# Designing a minibinder against Imm1

The target is the bacterial immunity protein Imm1.

Target sequence: MEEIVKKRKTPALPDRIWIKYGNWEFHTGEHKEIRDLSENDVTGIVEKVRSGLCSSLYLTPDEDGEMEEGFFQLESAGGDGLIFLQISKEEERTAWACFDPDYLDSDGEAPIEPSDGQSVIPMKCTMRDWELAAKCVEWYVRTGEPYPGMDWLKLSW

Starting binder sequence: MARRRLGRIFLGVDFNEDGTADAKVRIRDEDTGKRKVVRARLLPDGRVQMDPDADISPSIRRIIESQLQRLQRRRIRGGLPKKRPAFVAFNVEL

Computed backbone of the complex, before any changes:
């Protein structure tokens, strides 16, 4: 089931780090894995995402990287600036994805090579705004929730 | 008509420097919440070693093996020995 959740008034961002595990890869192929995110780590990854340097990103509240409580995933294409961004809330059986309103009726695939080698990224679940993506990353890192200042495509199973 | 059972698979894969990979596969029945854990090892040549007595159907076993092999091919194209754990979650029919 699909549902659009409209952006809301954004509360104050908490001054803490909720997410414990992160791994990410840059378009150069360089990568990093961290099991206990520090403030410097958060600042660093947010800036790399804002700058469009991140080809993939995985974040979870579980310090061992387990997915069962939920996770944040970002995939991006190098040359055309397309971004896939999704948050899985596993206890609710929902996924919260960015979307492009112009492609909501499309069955087309995005030209983004997924880091898992098998997923098909729908063109409708894409965006091009790296500043907004960076806000989604920091909000998730500090709250474990989708950034309220963005519209989301909510998928239920 | 019989209702199809929905499952969710969580693949967590660590790639080793010797070209092998270790996978922890969690399978959740979305109707009952019952969970299973299966461990697998991916060899450099693409063979997948998995407990032959794991309580999973042959079709689920083939799906897990295929996903691990796809992850391996992605890592090879991305310039091994690169590393970092790979994580993927997806729904299946049980």
């Amino acid at each position: 089931m699909e549902e659009i959740v409209k952006k809301r008034k954004t509360p104050a961002l908490p001054d803490r780090i909720w997410i414990k595990y992160g791994n990410w890869e840059f378009h150069t192929g360089e990568h990093k894995e961290i099991r206990d995110l520090s403030e410097n780590d958060v600042t660093g990854i947010v800036e790399k995402v804002r700058s469009g340097l991140c080809s993939s990103l995985y974040l979870t509240p579980d310090e061992d990287g387990e997915m069962e409580e939920g996770f944040f995933q970002l995939e991006s294409a190098g040359g055309d600036g397309l971004i896939f961004l999704q948050i899985s809330k596993e206890e609710e059986r929902t996924a919260w994805a960015c979307f492009d309103p112009d492609y909501l009726d499309s069955d087309g695939e995005a030209p983004i090579e997924p880091s898992d080698g098998q997923s098909v990224i729908p063109m409708k679940c894409t965006m091009r705004d790296w500043e907004l993506a960076a806000k989604c990353v920091e909000w998730y890192v500090r709250t474990g929730e989708p950034y309220p200042g963005m519209d989301w495509l909510k998928l239920s199973w | 008509m019989a209702r199809r059972r929905l499952g969710r698979i969580f693949l967590g894969v660590d790639f080793n420097e010797d070209g092998t990979a270790d996978a922890k596969v969690r399978i959740r029945d979305e109707d009952t919440g019952k969970r299973k854990v299966v461990r697998a090892r991916l060899l450099p040549d693409g063979r997948v070693q998995m407990d032959p007595d794991a309580d999973i159907s042959p079709s689920i076993r083939r799906i897990i093996e295929s996903q691990l092999q796809r992850l391996q091919r992605r890592r090879i194209r991305g310039g091994l020995p690169k590393k970092r754990p790979a994580f993927v979650a997806f729904n299946v029919e049980l």

All structures and changes in binding described here are computed predictions, and none has been checked by experiment.

## The binder's strands and their surroundings

Q: What does Glu30Lys, a charge reversal in a binder loop, do to the starting design?

A: It is predicted to impair binding severely. Glu30 makes a salt bridge and a backbone hydrogen bond with the target's Arg93, and also hydrogen-bonds to target Trp157. With lysine, no reliable binding pose emerges. A positive charge might suit the target's nearby Glu90, but losing the pairing with Arg93 probably matters more. The edit is dropped.

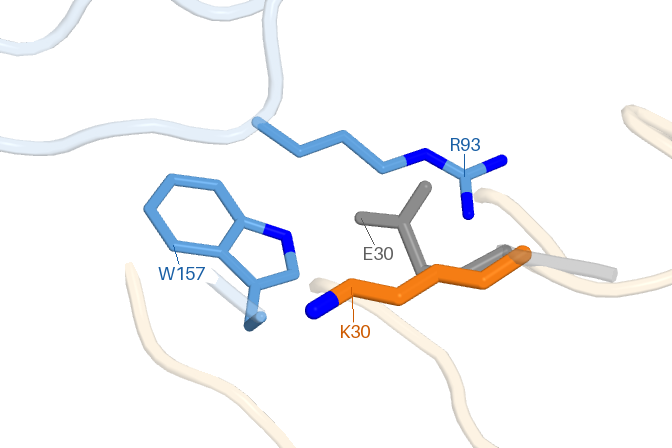
Glu30Lys, with the old side chain in gray, the new one in orange, and target residues Arg93 and Trp157 in blue. Dashes in these pictures mark polar contacts in a single prediction; only those that persist from model to model count as bonds in the text.

Q: How does Arg28Leu fare on the binder's second strand?

A: This variant is predicted to bind far worse. Arg28 forms a salt bridge with target Glu90, which a short, uncharged leucine cannot supply. That loss plausibly explains why the binder no longer settles into a clear position, and Arg28 stays.

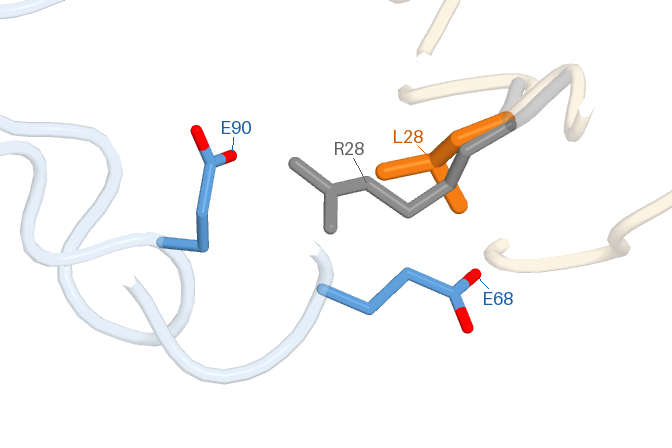
Arg28Leu beside the target's Glu68 and Glu90.

Q: What if one hydrophobic residue replaces another, with Phe10Ile on the first strand?

A: Predicted binding is much worse. The phenylalanine ring lies against target Met67, Glu68 and Glu90, while the isoleucine variant cannot be placed with confidence. A smaller, branched side chain may fail to cover the same surface, so Phe10 is kept.

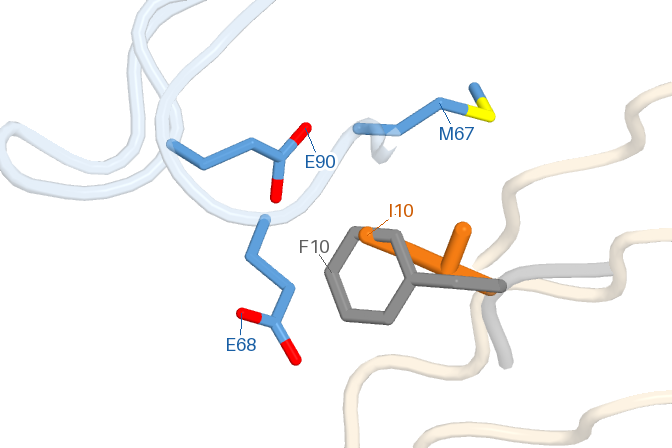
Phe10Ile with target residues Met67, Glu68 and Glu90.

Q: What comes of pairing Arg8Gln on the first strand with Leu71Trp in the binder's helix?

A: Together they are predicted to impair binding greatly. Arg8 rests against the target's Glu90 and Trp157 and forms a salt bridge with that glutamate, while Leu71 touches target Asp116. The variant has no dependable pose. Lost charge, added bulk or both could be responsible, and neither edit is retained.

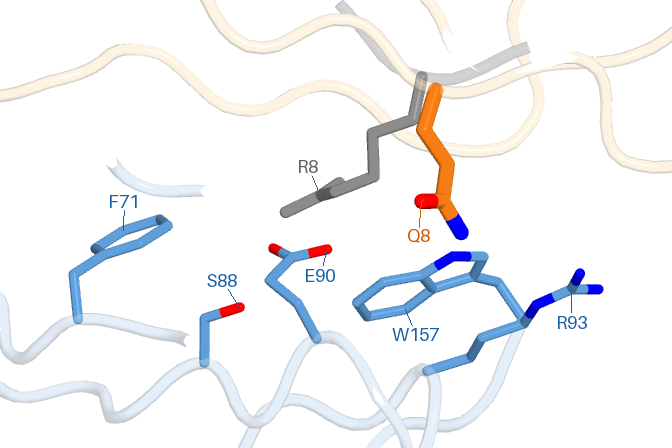
Arg8Gln among target residues including Glu90, Arg93 and Trp157.

Q: The next step combines Leu11Thr on the first strand with Glu30Asp in the loop. Which way does it go?

A: The design is predicted to bind much worse. Leu11 only grazes target Met67, whereas Glu30 engages target Arg93 and Trp157, and the edited complex is too uncertain to interpret. Aspartate keeps the charge but may lack the reach, although the threonine could also contribute. Both edits are discarded.

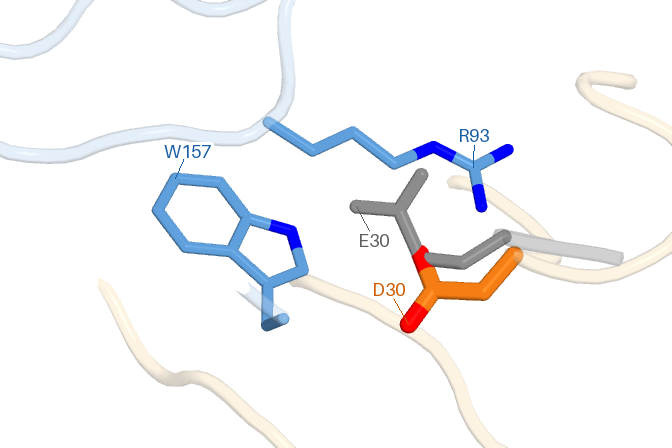
Glu30Asp near the target's Arg93 and Trp157.

Q: How does the binder respond to Arg84Ser and Asn91Tyr, both on its fifth strand?

A: The pair is predicted to impair binding sharply. Beforehand, Arg84 lies against target His31 and Asn91 against target Trp157; afterwards, no convincing arrangement appears. Serine may be too short or tyrosine too large, but this step cannot separate the two. The starting sequence remains the best design so far.

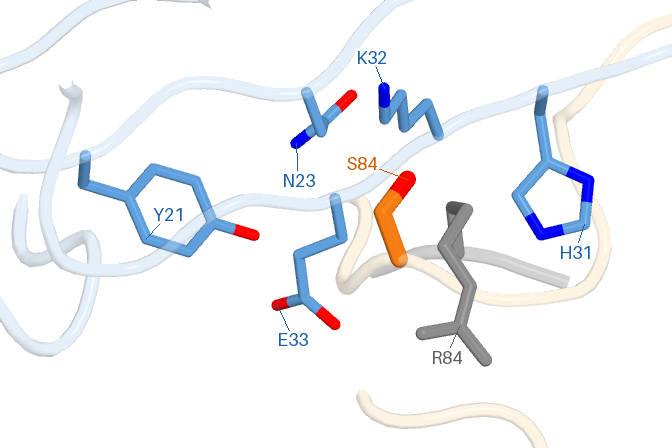
Arg84Ser with target residues including His31, Lys32 and Glu33.

Q: What happens with Arg8Glu alone?

A: Far worse binding is predicted. The arginine that pairs with target Glu90 and leans on target Trp157 becomes an acid, and the binder's placement turns uncertain. Position 8 therefore matters in its own right, probably because attraction to Glu90 gives way to repulsion and some packing is lost. Arg8 stays.

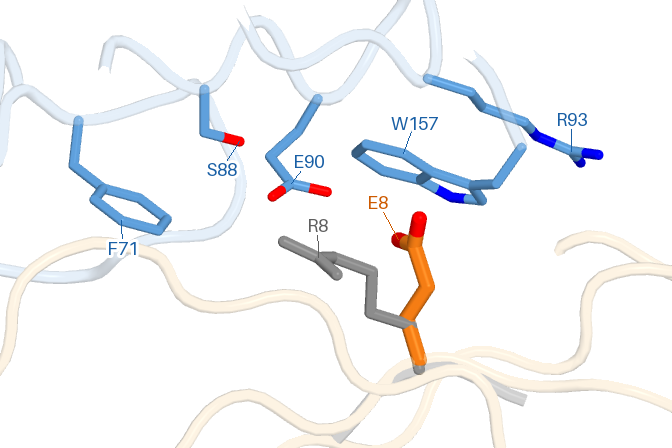
Arg8Glu and surrounding target residues, including Glu90 and Trp157.

Q: What about Leu11Lys on the first strand together with Lys83Ala in a loop?

A: This combination is predicted to impair binding heavily. The contacts do not explain why the variant lacks a credible pose, since Leu11 merely brushes target Met67 and Lys83 has no lasting partner. Both steps that make position 11 polar fare badly, so the leucine might support the binder's own fold, but neither isolates it. The edits are set aside.

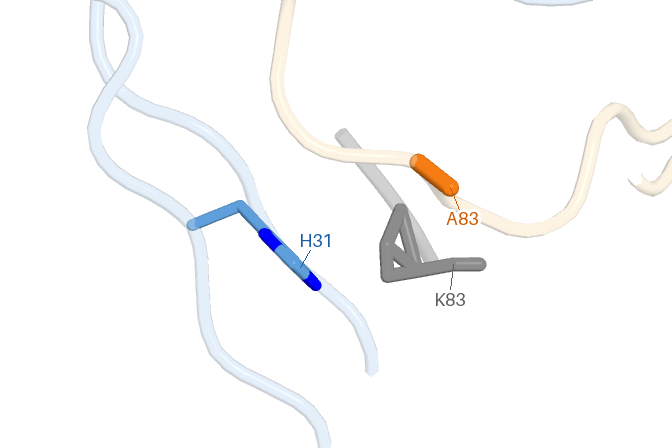
Lys83Ala shown with target His31.

Q: Does Lys83Arg, on its own, make a difference?

A: Predicted binding is essentially unchanged. Neither lysine nor arginine holds a steady contact here, which fits a neutral exchange of positive side chains. Elsewhere, binder Val88 meets target Gln118, binder Phe87 loses target Gly65, and binder Glu30 is no longer close to target Glu90. The edit is not carried forward.

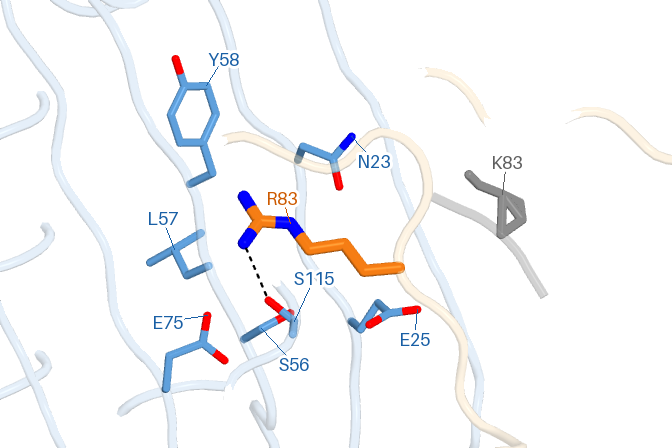
Lys83Arg with target residues including Asn23, Glu25 and Tyr58.

## The helix, the fifth strand and the loop between them

Q: What follows from Arg70Lys in the helix and Pro85Gly on the fifth strand?

A: The variant is predicted to bind about as well as before. Arg70 packs against target Gln118, while lysine only skims Gly117 and Gln118. Pro85 lightly touches the target's Tyr21, Asn23 and Glu33, and glycine keeps just a faint contact with Asn23. Binder Phe87 also trades target Gly65 for Asn23. These shifts seem minor or offsetting, and the starting design stands.

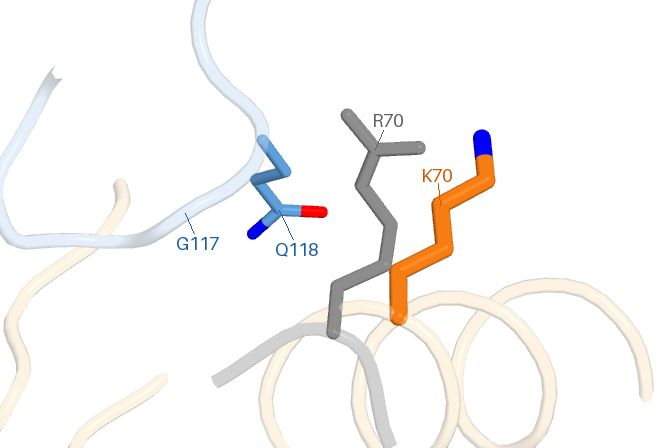
Arg70Lys next to the target's Gly117 and Gln118.

Q: Suppose the fifth strand takes Phe87Leu and Asn91Phe. What then?

A: Binding is predicted to be far worse. Phe87 sits among target Tyr21, Tyr58, Gly65 and Met67, and Asn91 touches target Trp157. No trustworthy pose is found once they change. Leucine may fill the aromatic site poorly, or position 91 may not accept a ring, as the step containing Asn91Tyr also suggests. Neither edit is kept.

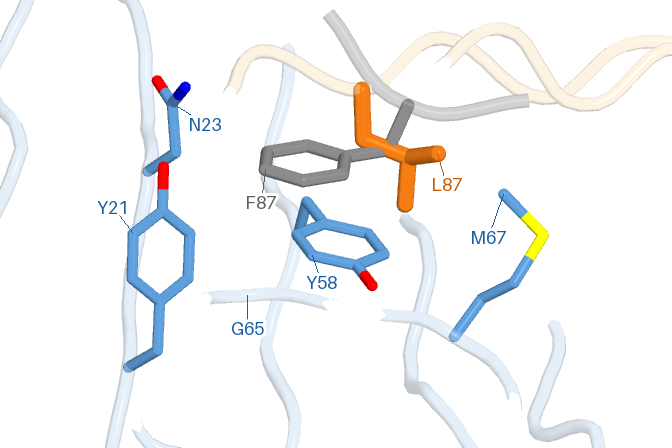
Phe87Leu among target Tyr21, Asn23, Tyr58, Gly65 and Met67.

Q: What is the effect of Gly78Lys, in the loop after the helix?

A: It is predicted to improve binding. Gly78 has no stable contact with the target, whereas lysine reaches target Glu113 and forms a salt bridge. Binder Pro85 also gains a backbone hydrogen bond with target Asn23, and binder Glu30 packs against target Trp157. The likely benefit is a long, positive side chain within reach of an acidic patch. This becomes the best design so far.

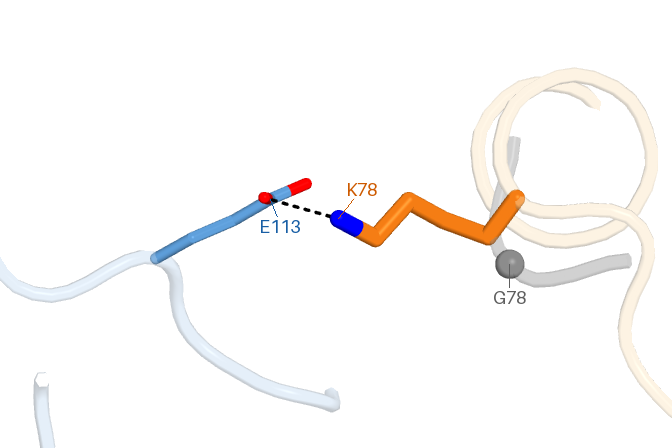
Gly78Lys with the target's Glu113.

Q: With Lys78 in place, how do Ala2Pro near the N-terminus and Gln67Arg, Arg74Val and Arg75His in the helix fare together?

A: The new design is predicted to bind better. Where Gln67 simply rests against target Gln118, Arg67 adds hydrogen bonding, including through the backbone. Arg74 gives up salt bridges with target Glu25 and Glu113, a hydrogen bond to the Pro114 backbone and packing against Ser115; the smaller Val74 lies against target Gly117.

Meanwhile, binder Lys78 switches from Glu113 to Glu25, perhaps making up for part of that loss. Binder positions 2 and 75 have no steady contact before or after. Arg67 is a plausible source of the gain, but no edit is tested alone, and all four are carried forward.

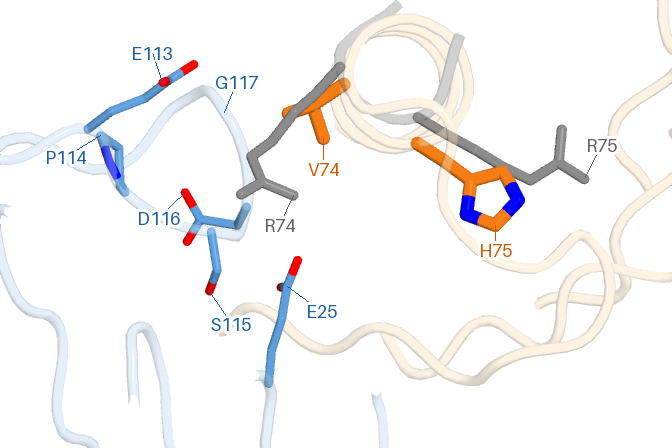
Arg74Val and Arg75His with target Glu25 and the stretch from Glu113 to Gly117.

Q: What do Gly79Pro and Leu80Gly do in the loop beside Lys78?

A: They are predicted to improve binding. Gly79 has no regular partner, but Pro79 packs against target Gly29. Leu80 only just reaches target Glu25 and Gly29, and glycine gives that up. Binder Lys78 gains a hydrogen bond to the backbone of target Ser115, although binder Asp14 comes near the like charge of target Glu33. A rigid proline followed by a flexible glycine may shape the loop to fit. Both edits join the best design so far.

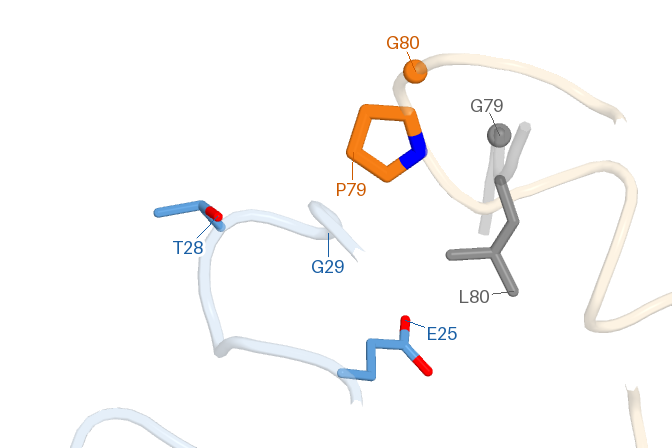
Gly79Pro and Leu80Gly near target Glu25, Thr28 and Gly29.

## Basic side chains on the sheet and helix

Q: How does this design take Arg8Gly on the first strand with Lys24Arg on the second?

A: It is predicted to bind much worse. Glycine removes the side chain that meets target Glu90 and Trp157, and the complex loses its defined arrangement. Arginine could in principle preserve the salt bridge from Lys24 to target Glu66, so position 8 is the likelier cause, though this is unproven. Both edits are dropped.

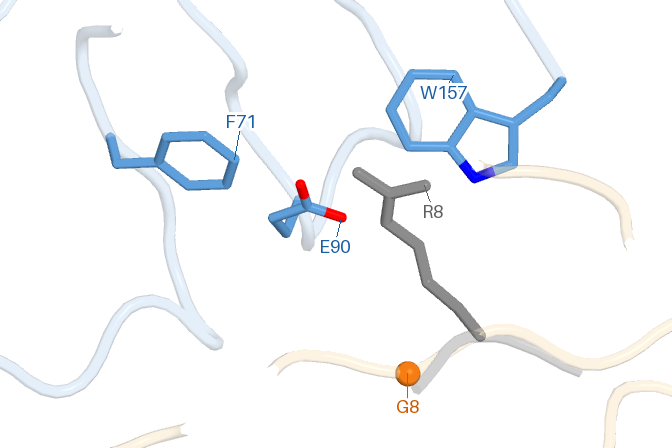
Arg8Gly with the target's Phe71, Glu90 and Trp157.

Q: What results from Arg8Ala combined with Arg67Pro in the helix?

A: These edits are predicted to impair binding severely. Alanine cannot reproduce the salt bridge to target Glu90, and proline lacks the hydrogen-bond donors that Arg67 offers target Gln118. Proline may also distort the helix. With no reliable pose, the share of each edit is unclear, and neither is adopted.

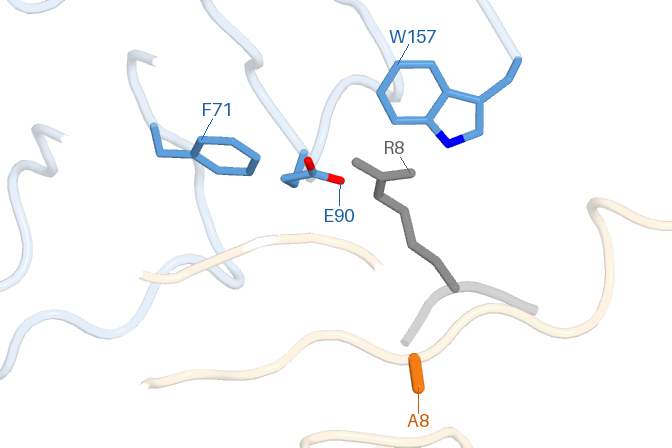
Arg8Ala alongside target Phe71, Glu90 and Trp157.

## The interface as a whole

The best design overall carries Ala2Pro, Gln67Arg, Arg74Val, Arg75His, Gly78Lys, Gly79Pro and Leu80Gly. It is predicted to bind far better than the start, with a confidently modelled interface.

Final binder sequence: MPRRRLGRIFLGVDFNEDGTADAKVRIRDEDTGKRKVVRARLLPDGRVQMDPDADISPSIRRIIESRLQRLQRVHIRKPGPKKRPAFVAFNVEL

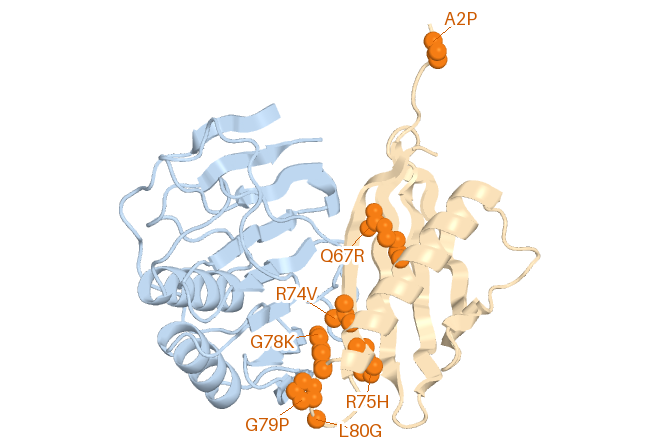
The final complex, with the target in pale blue, the binder in pale orange and side chains that differ from the start as orange spheres.

The predictions favor long, positive side chains facing Imm1's glutamates. Binder Arg8 and Arg28 pair with target Glu90, while binder Lys24, Arg26 and Arg35 cover target Glu66, Glu68 and Glu91 between them. Lysine at binder position 78, within reach of target Glu25 or Glu113, is the one gain traced to a single edit. Binder position 30 is an exception, favoring glutamate opposite target Arg93.

For packing, the predictions favor an aromatic ring at binder position 10, and probably at 87 against target Tyr21 and Tyr58. Binder Arg67 and Val74 along the target's Gly117 and Gln118, and Pro79 followed by Gly80 near target Gly29, are supported only as parts of combined edits.

They argue against removing the arginines at binder positions 8 and 28, reversing the charge at 30, or replacing the ring at 10 with isoleucine. With less certainty, they also discourage a shorter acid at 30, polar residues at 11, aromatic rings at 91 and proline within the helix.